How does a small protein hold on to exposed β-strands? Their backbone groups need hydrogen-bond partners, their nonpolar side chains need cover from water, and the acidic residues around them must stay solvated or meet a suitable partner. The target that poses this problem is a DUF1488 family protein from Sphingomonadales, or possibly one domain of it.

Target sequence: MREEFPLHDATFDGIVIMEKVATLYFRATDGRGCEARLSGIDALHMDDFQQGNIVVLFETTTGEPPRKTVGLERLYGSPHPSAAKQYHEKSEAFLARKHRAIEAGELTVVEMVPAIGADLLATCERVEFNYHGHGS

Starting minibinder, 86 residues: MRRSSLRVRIIFEDGSELEVEPDADVTVSEPVDVEIVLNKADVKSLFVLFRPDGSGEIRVRRRDGEELRLTLPPGPNRVRLTVRSR

Folding the sequences together gives this model.
């Protein structure tokens, strides 16, 4: 299942990680605060987080292959280009296992694509999305 | 003194870099880029937020009791965060 959340043009304000749970804080275009909670984090990478981050897309994928544009090497790393072939093969095998876990529904990929500021890629067990009232 | 698995690096506008100790409490005087790499097994909590004026706070509390705190000034700060399983 691939699911897009209603965060287009929302402001992304920050992230709090406690244990294996990452909570992402947003302000929706209608002014409501809301959060995405990523439970059972396996890996997470966030780049270019700054003030005034604006979201284009917030999407989760599990039970099917991730989009071709998702690069899991961003999360898990890859060997130096000059490394011996066996290290490249071990990395490829490791990433293939993560892809299979996503396809099997055992792992969820979270992709946040910015208009401005932070992009985020993560793998986790579960994603929950909640609106808050006028709370911070 | 350095603890394994946490790396925090401040990158200034002039390109100079400062590697921050995992138990530091630092107030940064100019907008910076901050790179944070950590292993999830060692993290108790991490907090990264910015206010509308760009000022912000980064706190990393590790399971071994070490705590890092960065206070960022107003302006165009940026954060790159990597959390890995291993």
């Amino acid at each position: 299942m691939r699911e897009e959340f209603p965060l287009h043009d929302a402001t992304f304000d920050g992230i709090v990680i406690m244990e294996k749970v990452a909570t992402l804080y947003f302000r929706a275009t209608d002014g409501r605060g809301c959060e995405a909670r990523l439970s059972g984090i396996d890996a997470l990478h966030m780049d270019d987080f700054q003030q005034g981050n604006i979201v284009v897309l917030f999407e989760t994928t599990t039970g099917e292959p991730p989009r071709k544009t998702v690069g899991l090497e961003r999360l898990y790393g890859s060997p130096h280009p000059s490394a011996a072939k066996q290290y490249h093969e071990k990395s490829e095998a490791f990433l293939a296992r993560k892809h299979r876990a996503i396809e099997a529904g055992e792992l969820t990929v979270v992709e946040m694509v910015p208009a401005i500021g932070a992009d985020l890629l993560a793998t986790c067990e579960r994603v929950e999305f909640n609106y808050h009232g006028h709370g911070s | 003194m350095r603890r394994s698995s946490l790396r925090v690096r401040i990158i200034f506008e002039d390109g100079s870099e400062l590697e921050v100790e995992p138990d530091a409490d630092v107030t940064v005087s100019e907008p910076v880029d901050v790179e944070i790499v950590l292993n999830k097994a060692d993290v108790k909590s991490l907090f990264v937020l910015f206010r509308p004026d760009g000022s912000g706070e980064i706190r990393v509390r590790r399971r071994d009791g070490e705590e890092l705190r960065l206070t960022l000034p107003p302006g165009p700060n940026r954060v790159r965060l990597t959390v890995r399983s291993r």

Nothing here is measured: the structures are computed, and so is every outcome, judged at the interface.

At the start, the binder strand from Lys44 to Phe50 pairs with the target's Ile15 to Glu19. Another binder stretch, Arg78 to Ser85, runs along the target's Asp42 to Gln50. Each mutant is made from the working design, the best so far, and compared with it. Its swaps are dropped unless it becomes the new working design.

## Mutant 1

Q: What happens when L46Y and L81H put a ring on each of the binder's contacting strands?

A: Predicted affinity decreases sharply. Binder Leu46 originally lies against the target's Ile17, and binder Leu81 against its Leu44 and Met46. The mutant cannot be placed reliably, so its contacts are unknown. Rings with polar groups may suit these greasy surfaces poorly, but either swap could be responsible.

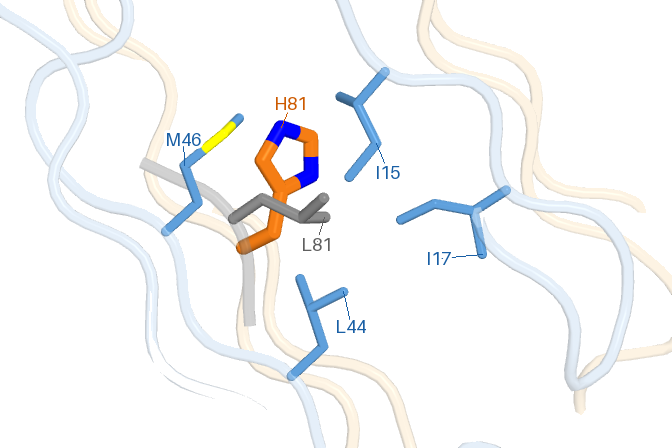
L81H beside target Ile15, Ile17, Leu44 and Met46, with the old side chain gray, the new one orange and target residues blue. These views use one predicted model apiece and draw its polar contacts as dashes; the text counts only contacts that most of the models share.

## Mutant 2

Q: How does the binder fare with R78N and L81W, on the same strand?

A: The pair is computed to be highly unfavorable, and no dependable binding arrangement emerges. Binder Arg78 forms a salt bridge with target Asp48, which neutral asparagine cannot reproduce. Tryptophan keeps position 81 hydrophobic but may be too bulky for the leucine's place.

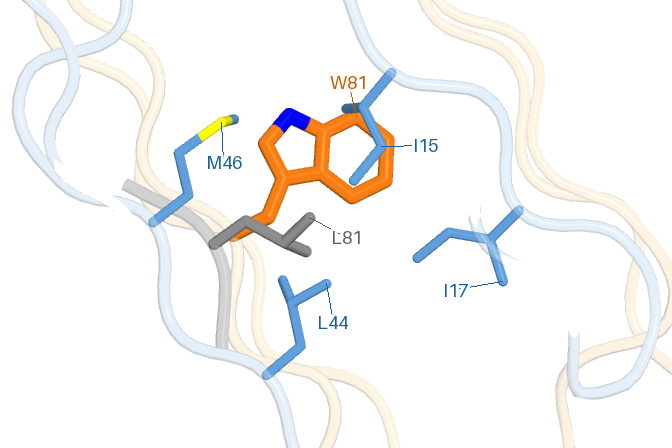
L81W, laid onto the earlier design's pose, with target Ile15, Ile17, Leu44 and Met46.

## Mutant 3

Q: Is combining V79I with L81N expected to help or hurt?

A: It is expected to hurt, and the binder's position becomes uncertain. In the working design, binder Val79 rests on target Phe49 and makes backbone hydrogen bonds with it and Asp48. Isoleucine adds just one carbon there, whereas asparagine brings a polar amide to the nonpolar site of binder Leu81. The latter seems the likelier cost, though this mutant cannot separate them.

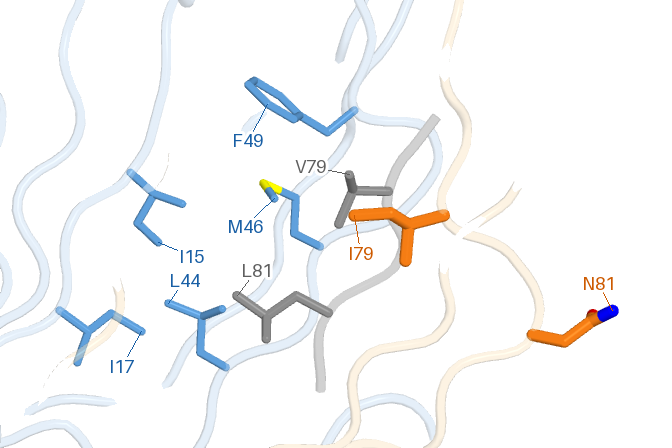
L81N and V79I, laid onto the earlier design's pose, with target Ile15, Ile17, Leu44, Met46 and Phe49.

## Mutant 4

Q: What do the strand swaps L49M and L81Y do together?

A: The modelled interface deteriorates greatly, leaving no trustworthy pose. Binder Leu49 only grazes the target's Asp13, Gly14 and Phe49, so it has little contact to lose. Suspicion falls more on position 81, where a broad ring with a hydroxyl replaces a leucine fitted against target Leu44 and Met46.

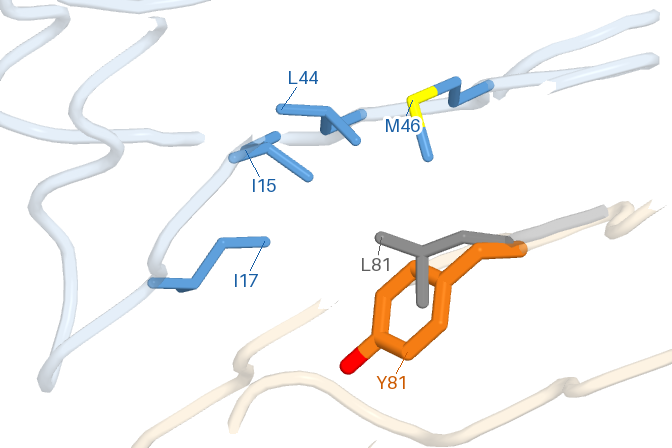
L81Y with target Ile15, Ile17, Leu44 and Met46.

## Mutant 5

Q: R78A shrinks one strand residue and V79F enlarges the next. What follows?

A: The mutant is predicted to bind more weakly, in no well-defined position. Alanine cannot supply binder Arg78's salt bridge to target Asp48 or its reach to Gln50. Phenylalanine might also crowd target Phe49, where the compact valine sits.

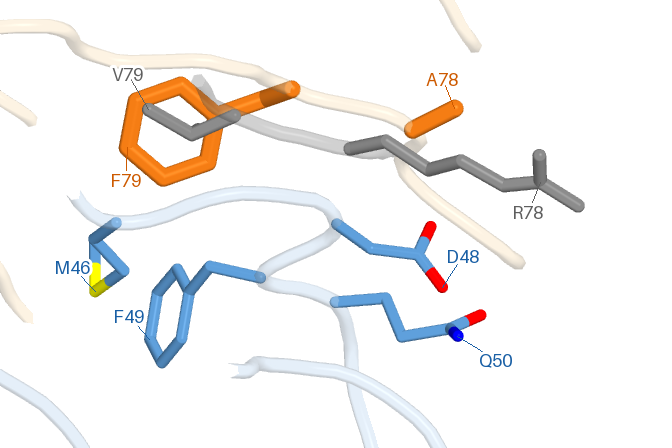
V79F and R78A, laid onto the earlier design's pose, with target Met46, Asp48, Phe49 and Gln50.

## Mutant 6

Q: What is the effect of T82E and V83I, side by side on a strand?

A: Predicted affinity increases greatly, and this becomes the working design. Binder Ile83 keeps valine's backbone pairing and side-chain contact with target Leu44 and also reaches Ile17, plausibly burying more nonpolar surface. Binder Glu82 leans against target His45, replacing threonine's hydrogen bond to it. This mutant alone cannot divide the credit.

Elsewhere, binder Leu81 gains contact with target Ile15, while binder Ser85 gains a hydrogen bond to Asp42 and touches Tyr76. Binder Lys40 loses its hydrogen bond to the backbone of target Ile41.

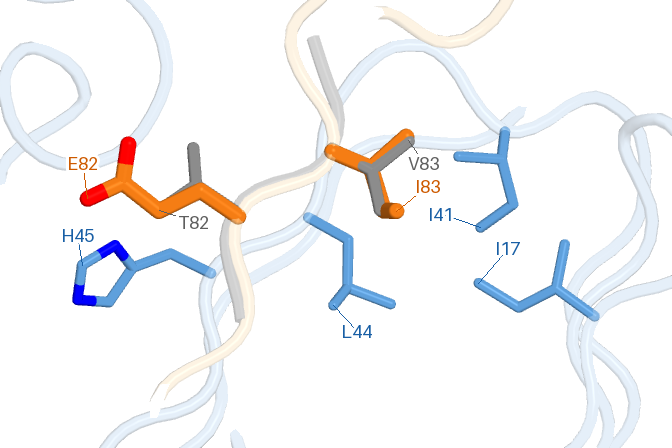
V83I and T82E with target Ile17, Ile41, Leu44 and His45.

## Mutant 7

Q: What does L81V, a swap between branched hydrocarbons, do on its own?

A: It is computed to be very unfavorable, with no credible placement of the binder. Leu81 of the binder now contacts target Ile15, Leu44 and Met46. Valine is shorter and branches nearer the backbone, so it probably cannot fill that space. Hydrophobicity alone appears insufficient here.

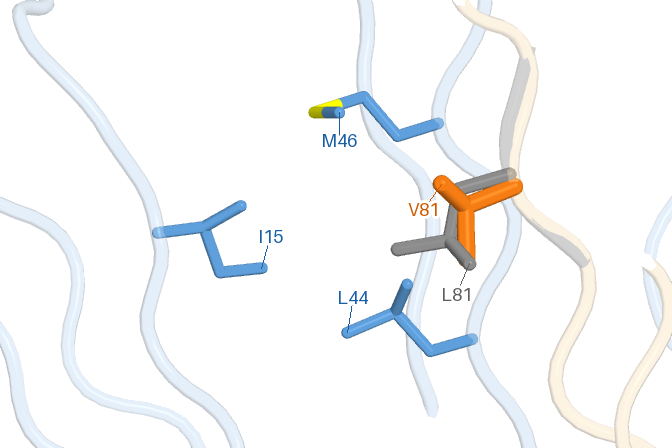
L81V with target Ile15, Leu44 and Met46.

## Mutant 8

Q: How does S85R, in the binder's terminal loop, affect the prediction?

A: The mutant is predicted to bind far more weakly. Binder Ser85 hydrogen-bonds to target Asp42 and nestles against Tyr76. Arginine might seem a natural partner for aspartate, but no reliable complex is modelled. The spot may have room only for a small polar group.

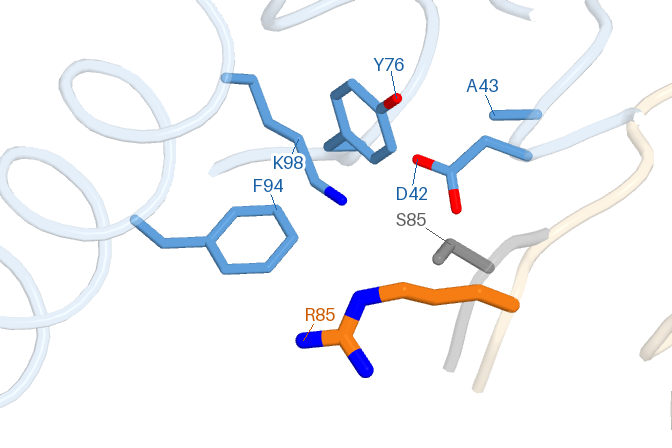
S85R with target Asp42, Ala43, Tyr76, Phe94 and Lys98.

## Mutant 9

Q: What comes of R86L at the binder's last residue?

A: The swap is expected to hurt badly, and the pose becomes doubtful. Binder Arg86 has no consistent contact with the target, so contacts do not explain this. Losing a positive charge near an acidic site is one possible cause.

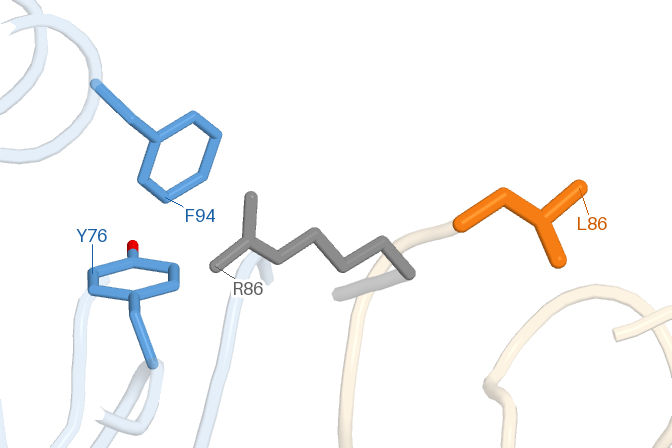
R86L with target Tyr76 and Phe94.

## Mutant 10

Q: N77Q lengthens a loop side chain by one carbon. What is the result?

A: Predicted affinity decreases steeply, and the binder has no settled placement. Its Asn77 merely brushes target Phe49 and Gln50, too little to account for the loss. Asparagine often supports tight turns, so the loop's own shape may be involved.

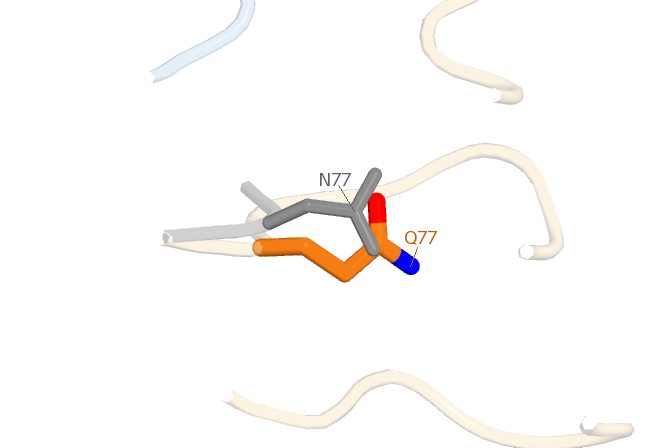
N77Q, with no target residue near enough to be drawn.

## Mutant 11

Q: How does the design respond to leucine and isoleucine in its loops, through N77L and R86I?

A: The modelled interface deteriorates severely, and the new contacts cannot be read with confidence. Neither original binder residue engages the target much, so contacts again offer no explanation. Both swaps may leave hydrophobic groups facing water with nothing to cover them.

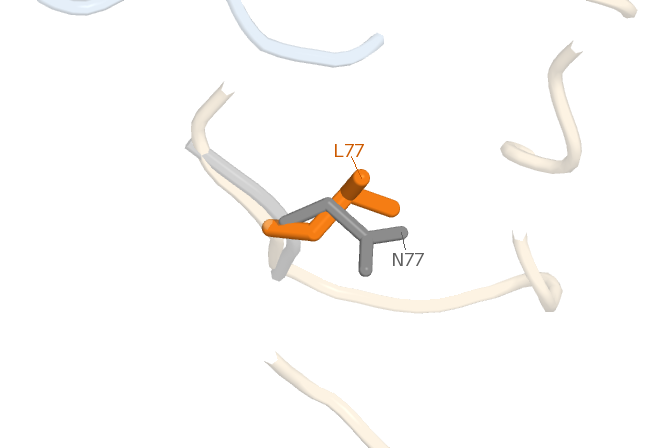
N77L, laid onto the earlier design's pose, with no target residue near enough to be drawn.

## Mutant 12

Q: What happens if I83V restores the starting valine while binder Glu82 stays?

A: Predicted affinity decreases. Binder Val83 retains its backbone pairing and contact with target Leu44 but no longer reaches Ile17, and binder Phe50 loses touch with target Gln51. This isolates a contribution from isoleucine, whose extra carbon probably helps by spanning the two target strands.

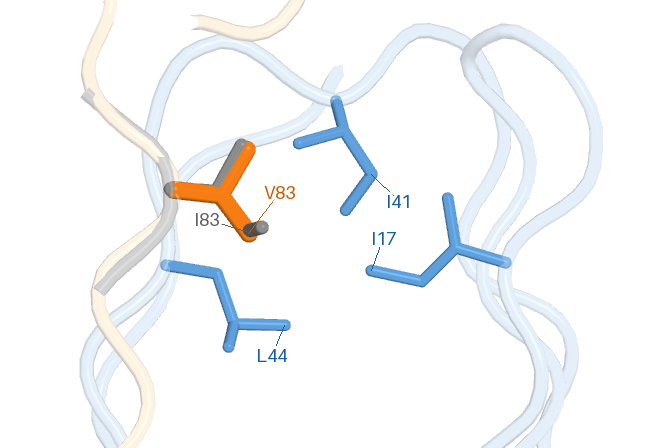
I83V with target Ile17, Ile41 and Leu44.

## Mutant 13

Q: How do L81Y and I83M, on the same face of a strand, work out?

A: Together they are computed to be strongly unfavorable, with no convincing pose. Binder Leu81 and Ile83 jointly cover target Ile15, Ile17, Leu44 and Met46. A rigid ring and a flexible, unbranched chain may match that surface less well, though their separate effects are unknown.

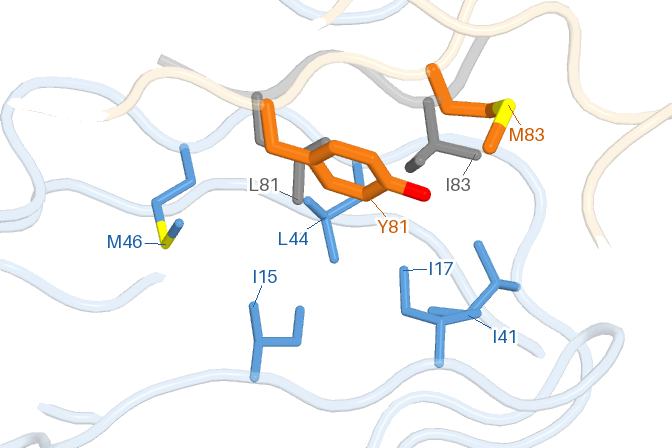
L81Y and I83M, laid onto the earlier design's pose, with target Ile15, Ile17, Ile41, Leu44 and Met46.

## Mutant 14

Q: What does the strand pair R78N and L81F do?

A: The mutant is predicted to bind much more weakly, and it docks differently. Binder residue 78 exchanges its salt bridge with target Asp48 for a contact with Glu19. Binder residue 81 leaves target Ile15, Leu44 and Met46, and pairs its backbone with Ile17 instead. The lost charge, the larger ring or both may disfavor the original arrangement.

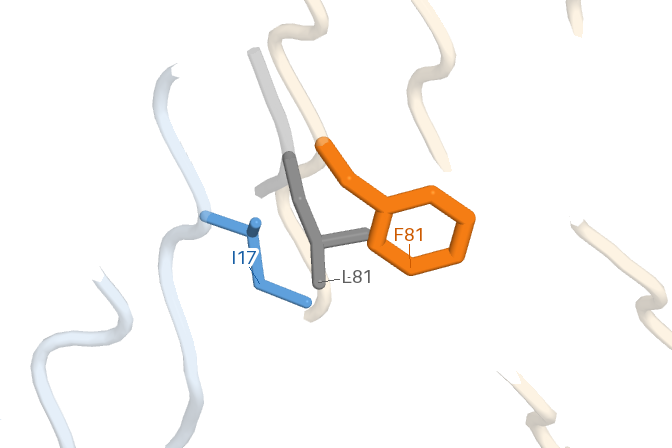
L81F with target Ile17, showing the old binder laid onto the new pose.

## Mutant 15

Q: What is predicted for the loop swaps R63H and N77Q?

A: They are expected to hurt considerably, and the binder shifts. Its Arg63 forms a salt bridge with target Glu19, whereas the shorter, mostly neutral histidine only skims Phe49. Binder Gln77 makes no lasting contact. Binder Lys40 moves away from the like charge of target Lys20, without rescuing the result. Since N77Q is damaging alone, the lost bridge's share is unclear.

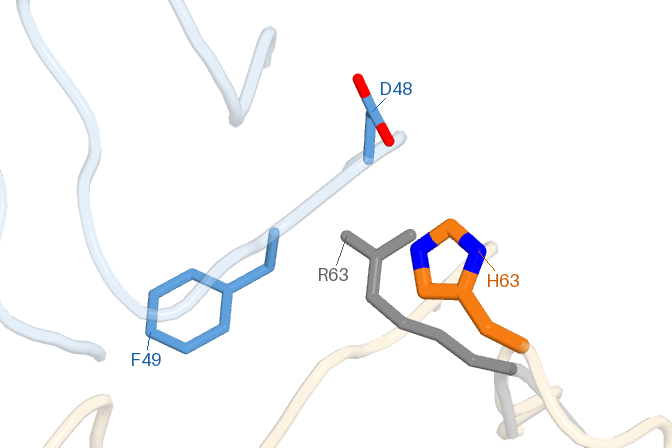
R63H with target Asp48 and Phe49, showing the old binder laid onto the new pose.

## Mutant 16

Q: How does the single strand swap R78L fare?

A: Predicted affinity decreases markedly, and no pose is well supported. Leucine offers hydrocarbon but cannot replace binder Arg78's salt bridge to target Asp48. A need for positive charge here would also fit the losses in the mutants carrying asparagine or alanine.

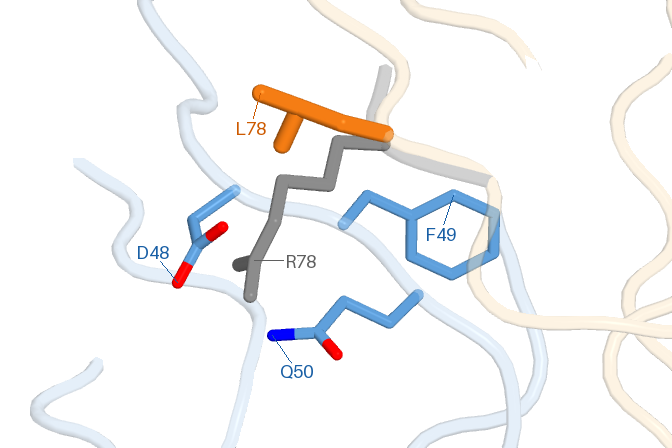
R78L, laid onto the earlier design's pose, with target Asp48, Phe49 and Gln50.

## Mutant 17

Q: What follows from replacing a loop lysine and a strand lysine, with K40P and K44H?

A: The modelled interface deteriorates drastically, leaving the binder's position unresolved. Binder Lys40 sits near the like-charged target Lys20 but also forms a salt bridge with Asp42. Proline removes the charge behind both interactions and constrains the loop. Binder Lys44 meets target Glu19 through its backbone, which histidine could in principle still do. Neither swap can be blamed alone.

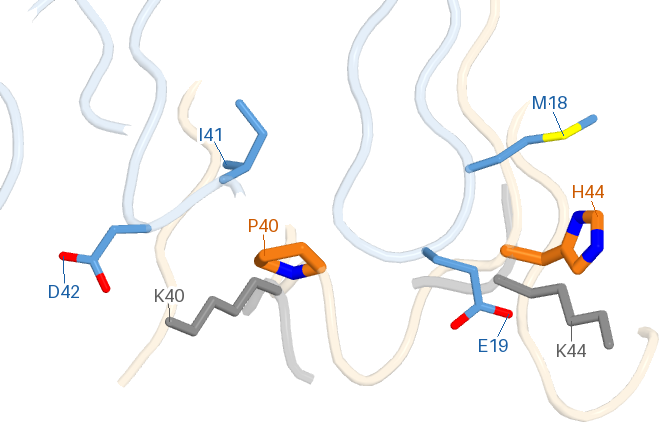
K44H and K40P with target Met18, Glu19, Ile41 and Asp42.

## Mutant 18

Q: What does L49F do on the binder's strand?

A: The modelled interface improves, and the swap joins the working design. Binder Leu49 contacts only target Gly14, while phenylalanine spreads across Asp13, Gly14, Ile15, Val16 and Tyr25. Glycine has no side chain, which probably leaves room for a flat ring to lie on the sheet.

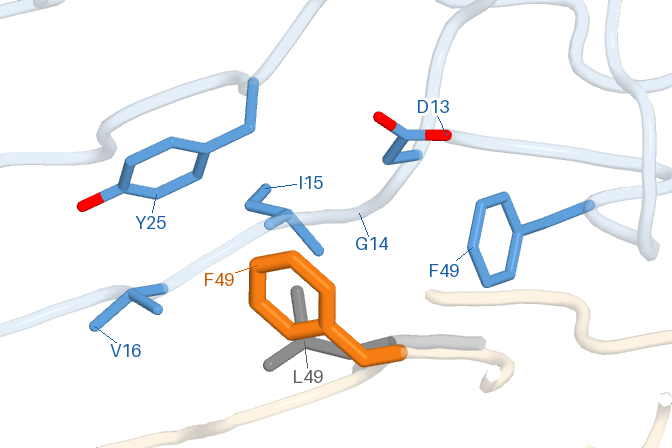
L49F with target Asp13, Gly14, Ile15, Val16, Tyr25 and Phe49.

## What this target wants

The best design overall carries L49F, T82E and V83I. It is predicted to bind far more tightly than the start, with a confidently modelled interface.

Final sequence: MRRSSLRVRIIFEDGSELEVEPDADVTVSEPVDVEIVLNKADVKSLFVFFRPDGSGEIRVRRRDGEELRLTLPPGPNRVRLEIRSR

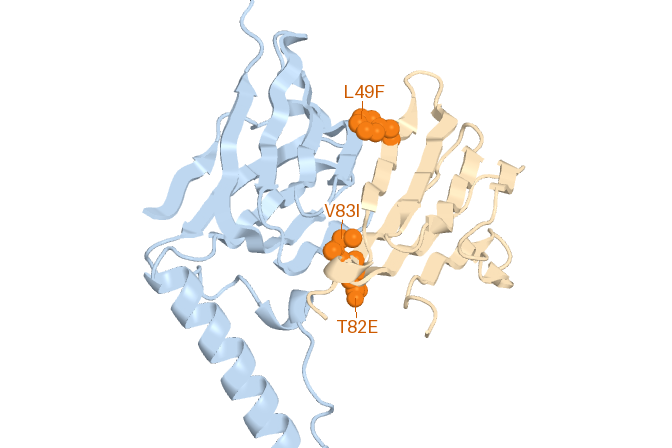
The whole final complex, with the target pale blue, the binder pale orange and side chains that differ from the start as orange spheres.

The predictions favor a binder that pairs its backbone with both target strands and covers the nonpolar surface between them. Binder Leu81 fits against target Ile15, Leu44 and Met46, and binder Ile83 spans Ile17 and Leu44 better than valine does. An aromatic ring at binder position 49 suits the surface around target Gly14. Binder Leu46 and Val79 add contact with target Ile17 and Phe49, though neither is tested alone.

Around this core, the predictions favor binder Arg78 opposite target Asp48 and a small, polar Ser85 beside Asp42. Binder Lys40 and Arg63 supply salt bridges to Asp42 and Glu19, and binder Glu82 lies against His45, but their individual worth is less certain.

The changes to avoid are smaller, polar or aromatic replacements for binder Leu81, loss of the charge at 78 and a long side chain at 85. The predictions also favor keeping binder Asn77 and Arg86, so a residue with little target contact is not necessarily free to change.